Student: What is the target, and where does the antibody sit?

Tutor: It is the bacterial RNA-binding protein JIR001_01680, or possibly one domain of it. The site is mostly loops, along with parts of helices and a strand. All structures and outcomes here are predictions, with no binding measurements behind them.

Student: Here is the target sequence: MLYEKVKQATNMVIGTKQTKKAIEQGKAQEVIVAKDADDKVTAPIISMCRDRGIAVVHVDSMRELGKACGIEVGAAAVAILK

The starting antibody Fv, numbered sequentially along each chain, is: VH: QVQLQESGPGLVKPSETLSLTCTVSGFSASSSSIHWVRQAPGKGLEWLGVIFRNGYINYNTPFTSRLTISVDTSKNQFSLKLSSVTAADTAVYYCARSLDWVFDHWGQGTLVTVSS VL: EIVLTQSPDFQSVTPKEKVTITCRASQSIEDLLHWYQQKPDQSPKLLIKHANQLQSGIPSRFSGSGSGTDFTLTINSLEAEDAATYYCQQMQMYPVTFGQGTKLEIK

A model of the two together, with the target as the first chain:
């Protein structure tokens, strides 16, 4: 399912700032964005991905994305590296 | 019985590195996530960062260049290092265990004063 | 960053009265809002987790309500030992943030 890619990923960064940095550095293979995050938070990330041809996957919940990453804080964005 | 205890020097000189440990008991360091929080005298709580039980570390933005958090699971100890300190880093430093998305236990705190 | 704004900053209260403290989040945090009590020279103590769940060992005069952006901590019959500073905290998104605190004193 949608979260399974994150659960199986061995190389990722979690959070808006780390995701933007990975995109800027050309290290991001795929980016996951939570739909319940504020558009002000996610829109820049989506735009950066579009400009660079990086795939964006939308998931429903910051809480569930955080759980899938194995952390106890919600996540608005995650980058799977390479 | 769950306990967390911060320890370290009470006085640190400006520009030096503040180094603290959080020794935990009543649970395994490998099974819990530990957050660091500080409180300047008379002020509110400021989150510094976390190390989760899966090993992922996240720092609060102002501290990303100066802060290092780590764990030694064989000693049940977490460590915090904050480099290039100034008087603004004077605070009581806490470690706190997170479980089920909430801080259920806090250490007693240790005061660190940055002064010449 | 999610800002939590508490109200009031300070309140002088009479024992046995009902006290209400509010916490407003700058964006939805669902129910990932927690309340801590901090007495002078002590570390914070968890009172209410997930907006409305009373932590084990906390007196039933404490309760929490709300979801989304507006949250309330209620002390139904204040006791002298409840003089403390109260903080709300969110775990919805990095960075983890706290409200600025509400100090309660006994008249």
């Amino acid at each position: 399912m949608l979260y399974e890619k994150v659960k199986q990923a061995t190389n990722m960064v979690i959070g808006t700032k780390q995701t933007k940095k990975a995109i800027e550095q050309g290290k991001a293979q795929e980016v996951i964005v939570a739909k319940d995050a504020d558009d002000k938070v996610t829109a820049p990330i989506i735009s950066m991905c579009r400009d660079r041809g990086i795939a964006v996957v939308h998931v429903d919940s910051m809480r569930e994305l955080g759980k899938a990453c194995g952390i106890e804080v919600g996540a608005a964005a995650v980058a799977i590296l390479k | 019985q769950v306990q967390l205890q911060e320890s370290g020097p009470g006085l640190v000189k400006p520009s030096e590195t503040l180094s603290l440990t959080c020794t935990v008991s009543g649970f395994s360091a490998s099974s819990s996530s530990i957050h660091w929080v500080r409180q300047a005298p008379g002020k509110g709580l400021e989150w510094l960062g976390v190390i989760f039980r899966n090993g992922y570390i996240n720092y609060n933005t102002p501290f990303t260049s100066r802060l290092t958090i780590s764990v030694d699971t064989s000693k049940n100890q977490f460590s915090l290092k904050l480099s290039s300190v100034t008087a603004a880093d004077t605070a009581v430093y806490y470690c706190a265990r997170s479980l089920d998305w909430v801080f259920d236990h806090w250490g007693q705190g240790t005061l660190v004063t940055v002064s010449s | 960053e999610i800002v939590l704004t508490q109200s009031p900053d300070f309140q002088s209260v009479t024992p046995k009265e009902k006290v209400t403290i509010t916490c407003r989040a700058s964006q939805s945090i669902e129910d990932l809002l927690h309340w801590y009590q901090q007495k002078p020279d002590q570390s914070p103590k968890l009172l209410i987790k997930h907006a409305n769940q009373l932590q084990s060992g906390i007196p039933s005069r404490f309760s929490g309500s709300g979801s989304g952006t507006d949250f309330t901590l209620t002390i139904n019959s204040l006791e002298a030992e409840d003089a403390a500073t109260y903080y709300c905290q969110q775990m919805q998104m990095y960075p983890v943030t706290f409200g600025q605190g509400t100090k309660l004193e006994i008249k």

The first trial swaps heavy tryptophan 101 to arginine. What happens?

Tutor: Heavy Trp101 lies against target Arg63, Lys67, Glu72, Val73 and Gly74. Predicted affinity decreases sharply, and the starting design remains the reference, our best so far. The variant cannot be placed reliably, but arginine probably sacrifices broad packing while bringing positive charge near Arg63 and Lys67.

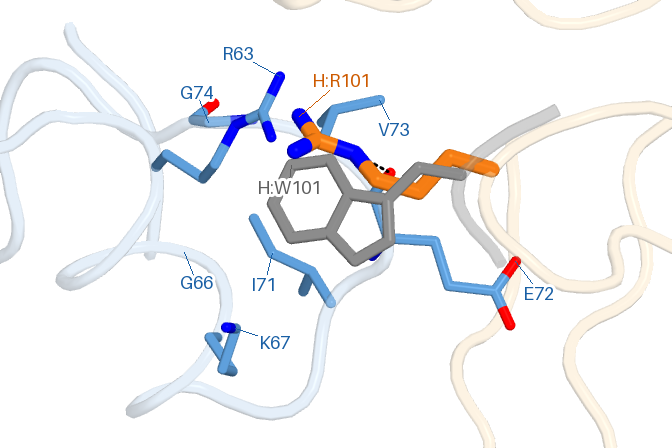
Heavy tryptophan 101 (gray, old) to arginine (orange, new), with target residues including Arg63, Lys67 and Glu72 in blue. Dashes in these pictures mark polar contacts in a single prediction; some don't hold up in repeat predictions, and the text doesn't count them.

Student: What about heavy asparagine 54 to threonine?

Tutor: Heavy Asn54 hydrogen-bonds to the backbone of target Cys69 and Gly70. The swap scores below the reference. Its geometry is uncertain, though threonine may be too short to make those bonds.

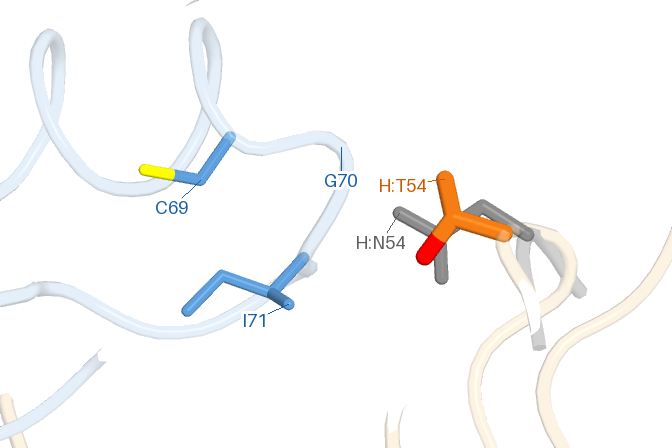
Heavy asparagine 54 to threonine, beside target Cys69, Gly70 and Ile71.

Student: And heavy serine 98 to threonine?

Tutor: Heavy Ser98 forms a hydrogen bond with target Glu72. The predicted effect is positive, making this the new reference. Threonine rests against Glu72 instead of bonding to it, so its extra methyl group may give a snugger fit.

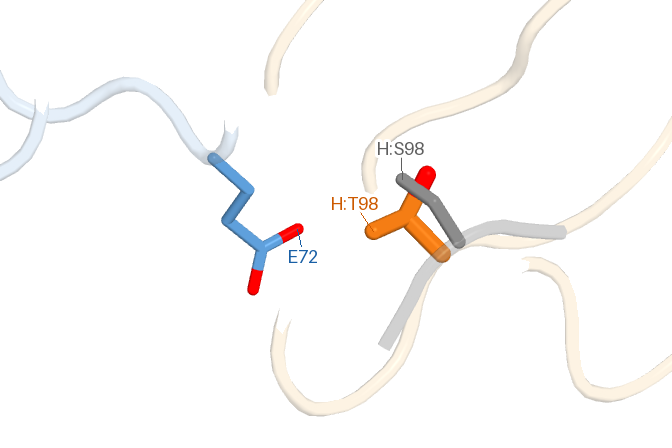
Heavy serine 98 to threonine, beside target Glu72.

Student: How does heavy tryptophan 101 to glutamate fare?

Tutor: The tryptophan still covers target Arg63, Lys67 and Glu72 through Gly74. By the model, this variant is far less likely to bind, and it has no dependable structure. Since both charges fare badly here, losing the large ring is the likely common cause.

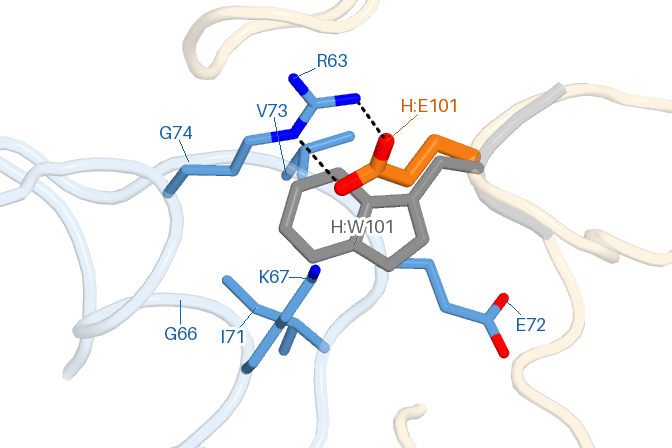
Heavy tryptophan 101 to glutamate, near target Arg63, Lys67 and Glu72.

Student: What about heavy tyrosine 56 to tryptophan?

Tutor: Heavy Tyr56 contacts target Val13 and Ile14, and hydrogen-bonds to Gln18 and the Ile14 backbone. The trial scores far below the reference. The new contacts are unclear; tryptophan may be too bulky to lie along this strand.

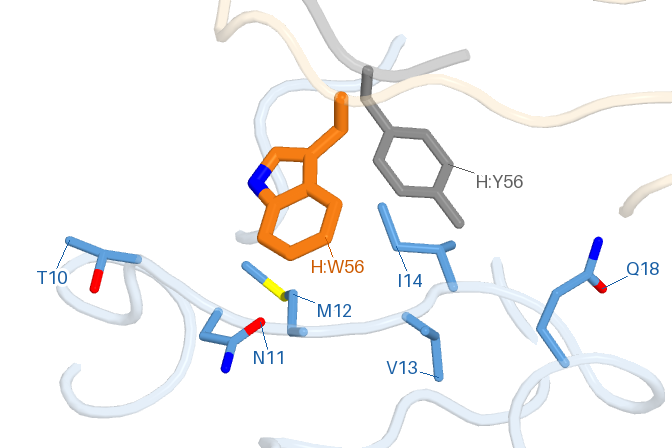
Heavy tyrosine 56 to tryptophan, near target Val13, Ile14 and Gln18.

Student: And heavy phenylalanine 52 to leucine?

Tutor: Heavy Phe52 sits against target Ile71 and Val73. This swap is expected to hurt. Leucine touches Ile71 and Glu72, while heavy Ser33 and Thr98 gain hydrogen bonds to Glu72. However, heavy Asn54 loses its bond to target Cys69, and heavy Tyr56 its bonds to target Ile14 and Gln18. A branched side chain may seat this binder loop less well than a flat ring.

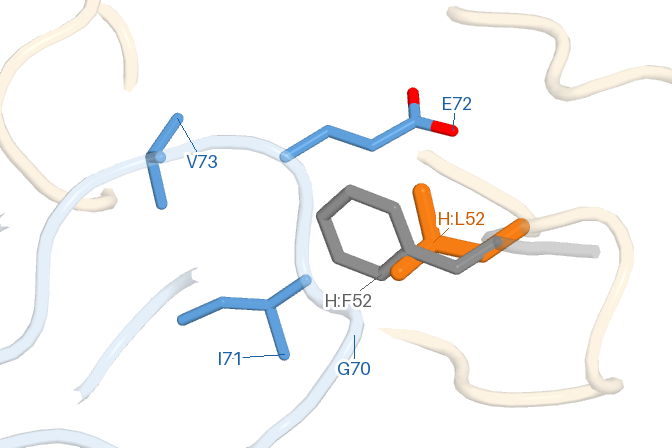
Heavy phenylalanine 52 to leucine, near target Ile71, Glu72 and Val73.

Student: What does heavy asparagine 54 to threonine do with heavy Thr98 in place?

Tutor: The asparagine still bonds to the backbone of target Cys69 and Gly70. Predicted affinity again decreases. Threonine merely leans on Gly70, and light Met93 loses contact with target Met62. Heavy Trp101 gains a backbone hydrogen bond to target Glu72, apparently too little to replace the asparagine's bonds.

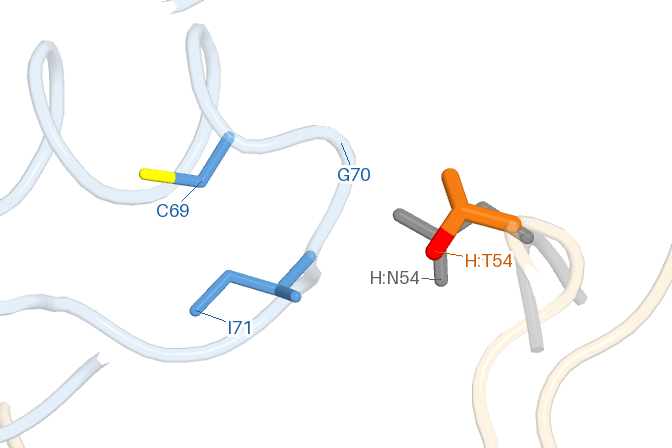
Heavy asparagine 54 to threonine, with target Cys69 through Ile71.

Student: How about light tyrosine 94 to histidine?

Tutor: Light Tyr94 touches target Ile71 and Val73. The predicted effect is roughly neutral, so the reference stands. Histidine keeps only Val73, and some packing elsewhere disappears, including heavy Phe52 against that same target residue. This suggests the tyrosine's contact with Ile71 is dispensable.

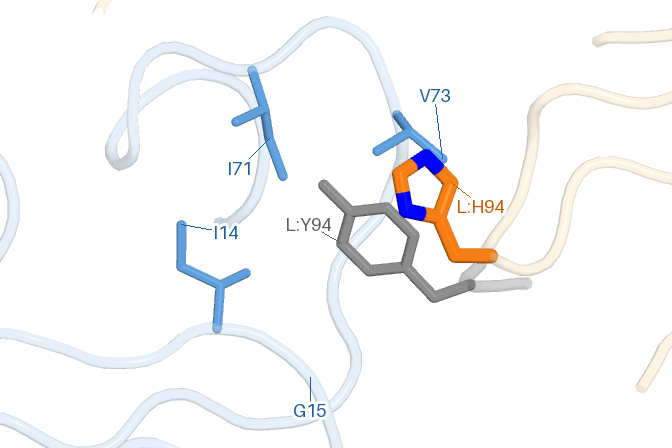
Light tyrosine 94 to histidine, near target Ile14, Ile71 and Val73.

Student: And light leucine 32 to isoleucine?

Tutor: Light Leu32 rests against target Arg63. The model makes this variant less likely to bind. No trustworthy structure shows why, but branching closer to the backbone may fit the arginine's long side chain less well.

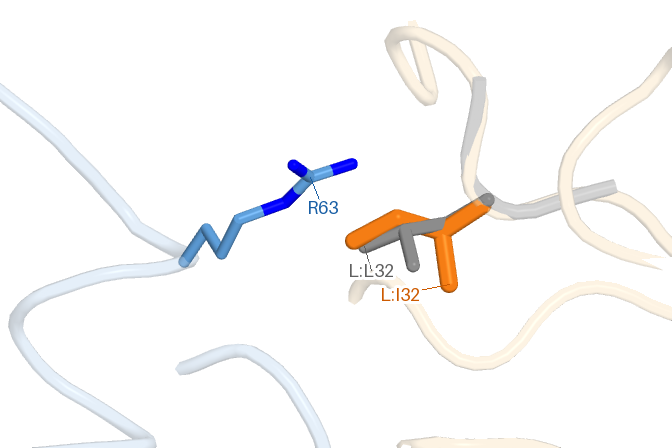
Light leucine 32 to isoleucine, beside target Arg63.

Student: What comes of heavy aspartate 100 to tyrosine?

Tutor: Heavy Asp100 only grazes target Glu72. The predicted effect is negative. The variant's placement is uncertain, and such a faint original contact does not explain the result.

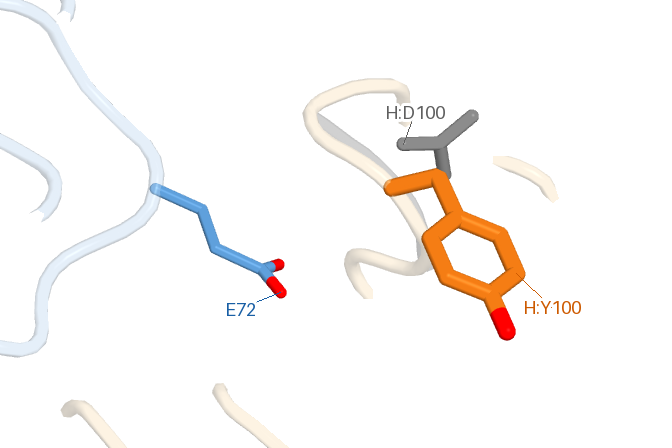
Heavy aspartate 100 to tyrosine, beside target Glu72.

Student: What about heavy phenylalanine 52 to histidine?

Tutor: The phenylalanine contacts target Ile71 and Val73. Predicted affinity increases, and this becomes the reference. Histidine keeps Ile71, while the backbones of heavy Asp100 and Trp101 gain hydrogen bonds to target Glu72. Heavy Tyr56 picks up target Met12 but loses its bonds to Ile14 and Gln18, and heavy Thr61 loses its bond to target Lys17. Histidine is smaller than phenylalanine yet, unlike leucine, still flat, which may let the binder settle around Glu72.

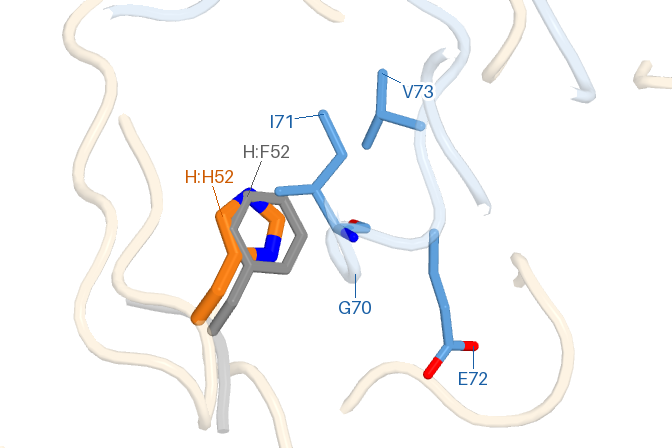
Heavy phenylalanine 52 to histidine, near target Ile71, Glu72 and Val73.

Student: And light tyrosine 94 to glycine?

Tutor: The tyrosine still lies against target Ile71 and Val73. The swap scores far above the reference and is carried forward. Glycine gives up that packing and makes a backbone-to-backbone hydrogen bond with target Gly74. Its flexibility, or relief from burying a polar ring, may help in a way histidine does not.

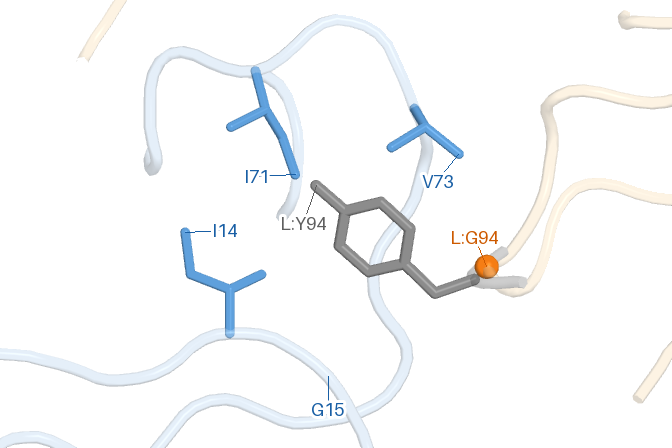
Light tyrosine 94 to glycine, near target Ile14, Ile71 and Val73.

Student: The next trial combines heavy asparagine 54 to proline with heavy tyrosine 56 to lysine. How does it fare?

Tutor: Heavy Asn54 bonds to the backbone of target Cys69 and Gly70, while heavy Tyr56 covers target Met12 and Ile14. Together the swaps are expected to hurt greatly. Proline, which cannot donate a hydrogen bond, makes no lasting target contact, and lysine keeps only Ile14. Heavy Thr64 also loses a bond to target Lys17. Either swap could be costly, and the trial cannot separate them.

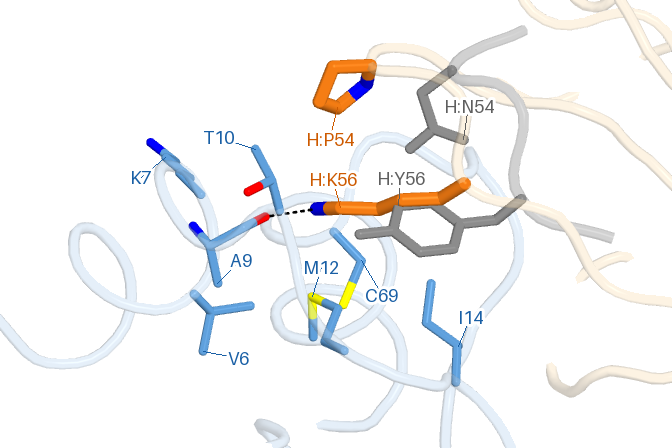
Heavy asparagine 54 to proline and tyrosine 56 to lysine, near target Met12, Ile14 and Cys69.

Student: What about heavy arginine 53 to lysine together with light glycine 94 to phenylalanine?

Tutor: Heavy Arg53 lies against target Glu72 and forms a salt bridge with it; light Gly94 bonds to the backbone of target Gly74. The pair is expected to help and becomes the reference. Lysine only brushes Gly70 and Glu72, while phenylalanine trades the backbone bond for packing against Ile71 and Val73. Light Val96 replaces light Met91 against Val73, and heavy Thr64 loses its bond to target Lys17. A wholly nonpolar ring may suit this greasy patch better than tyrosine or histidine, but neither swap can take the credit alone.

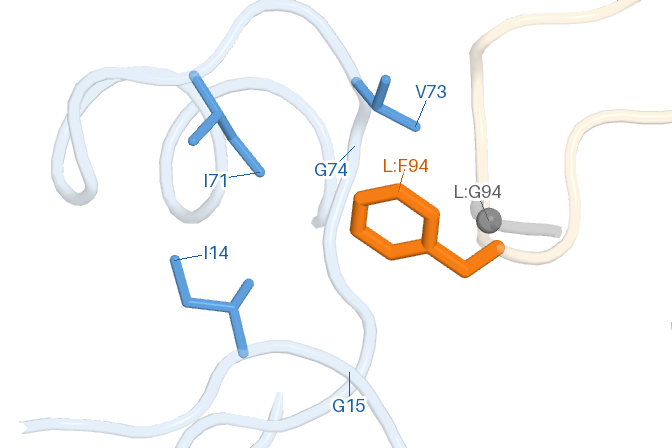
Light glycine 94 to phenylalanine, near target Ile71, Val73 and Gly74.

Student: And heavy asparagine 58 to tyrosine with light methionine 91 to tyrosine?

Tutor: Heavy Asn58 hydrogen-bonds to the backbone of target Ile14, and light Met91 pairs backbone to backbone with target Gly74. Predicted affinity decreases steeply, so neither swap is kept. No reliable arrangement emerges; either ring might crowd a close approach to the target backbone.

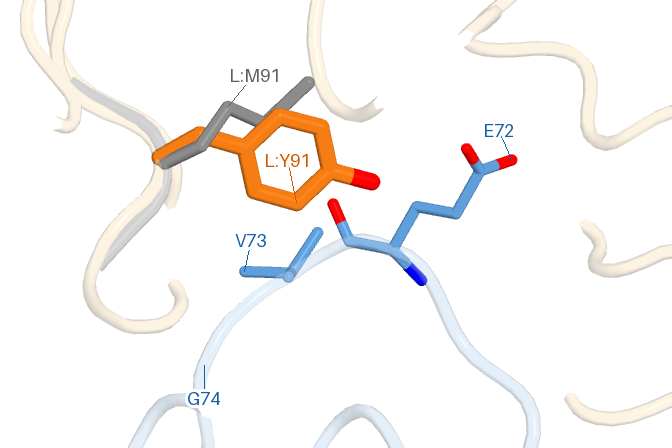
Light methionine 91 to tyrosine, laid onto the earlier design's pose, near target Glu72, Val73 and Gly74.

Student: Which design ranks highest overall?

Tutor: The one carrying heavy His52, Lys53 and Thr98 with light Phe94. Its predicted affinity is far above the starting design's, and its sequence is: VH: QVQLQESGPGLVKPSETLSLTCTVSGFSASSSSIHWVRQAPGKGLEWLGVIHKNGYINYNTPFTSRLTISVDTSKNQFSLKLSSVTAADTAVYYCARTLDWVFDHWGQGTLVTVSS VL: EIVLTQSPDFQSVTPKEKVTITCRASQSIEDLLHWYQQKPDQSPKLLIKHANQLQSGIPSRFSGSGSGTDFTLTINSLEAEDAATYYCQQMQMFPVTFGQGTKLEIK

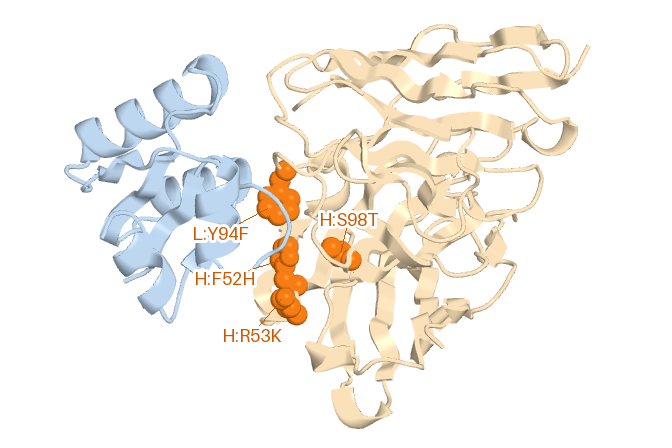
The final complex, with the target pale blue, the binder pale orange and side chains that differ from the start as orange spheres.

Student: So what does this target want from a binder?

Tutor: The predictions favor a close fit around the target stretch from Cys69 to Gly74. That means a broad aromatic ring at heavy 101, asparagine at heavy 54 for backbone hydrogen bonds, a small flat histidine at heavy 52 and threonine at heavy 98. Light 94 does well as glycine, or as phenylalanine alongside heavy Lys53, a pairing that needs no salt bridge from heavy 53 to target Glu72.

On the flanks, they favor heavy Tyr56 against target Met12 and Ile14, and light Leu32 against target Arg63. Light Glu30 and Asp31 form salt bridges with that arginine, though no trial tests them.

They disfavor charged replacements at heavy 101, threonine at heavy 54, leucine at heavy 52, isoleucine at light 32, and larger rings at heavy 56 or 100. Heavy Pro54 with Lys56, and tyrosines at heavy 58 and light 91, are also predicted to hurt, judged only as pairs.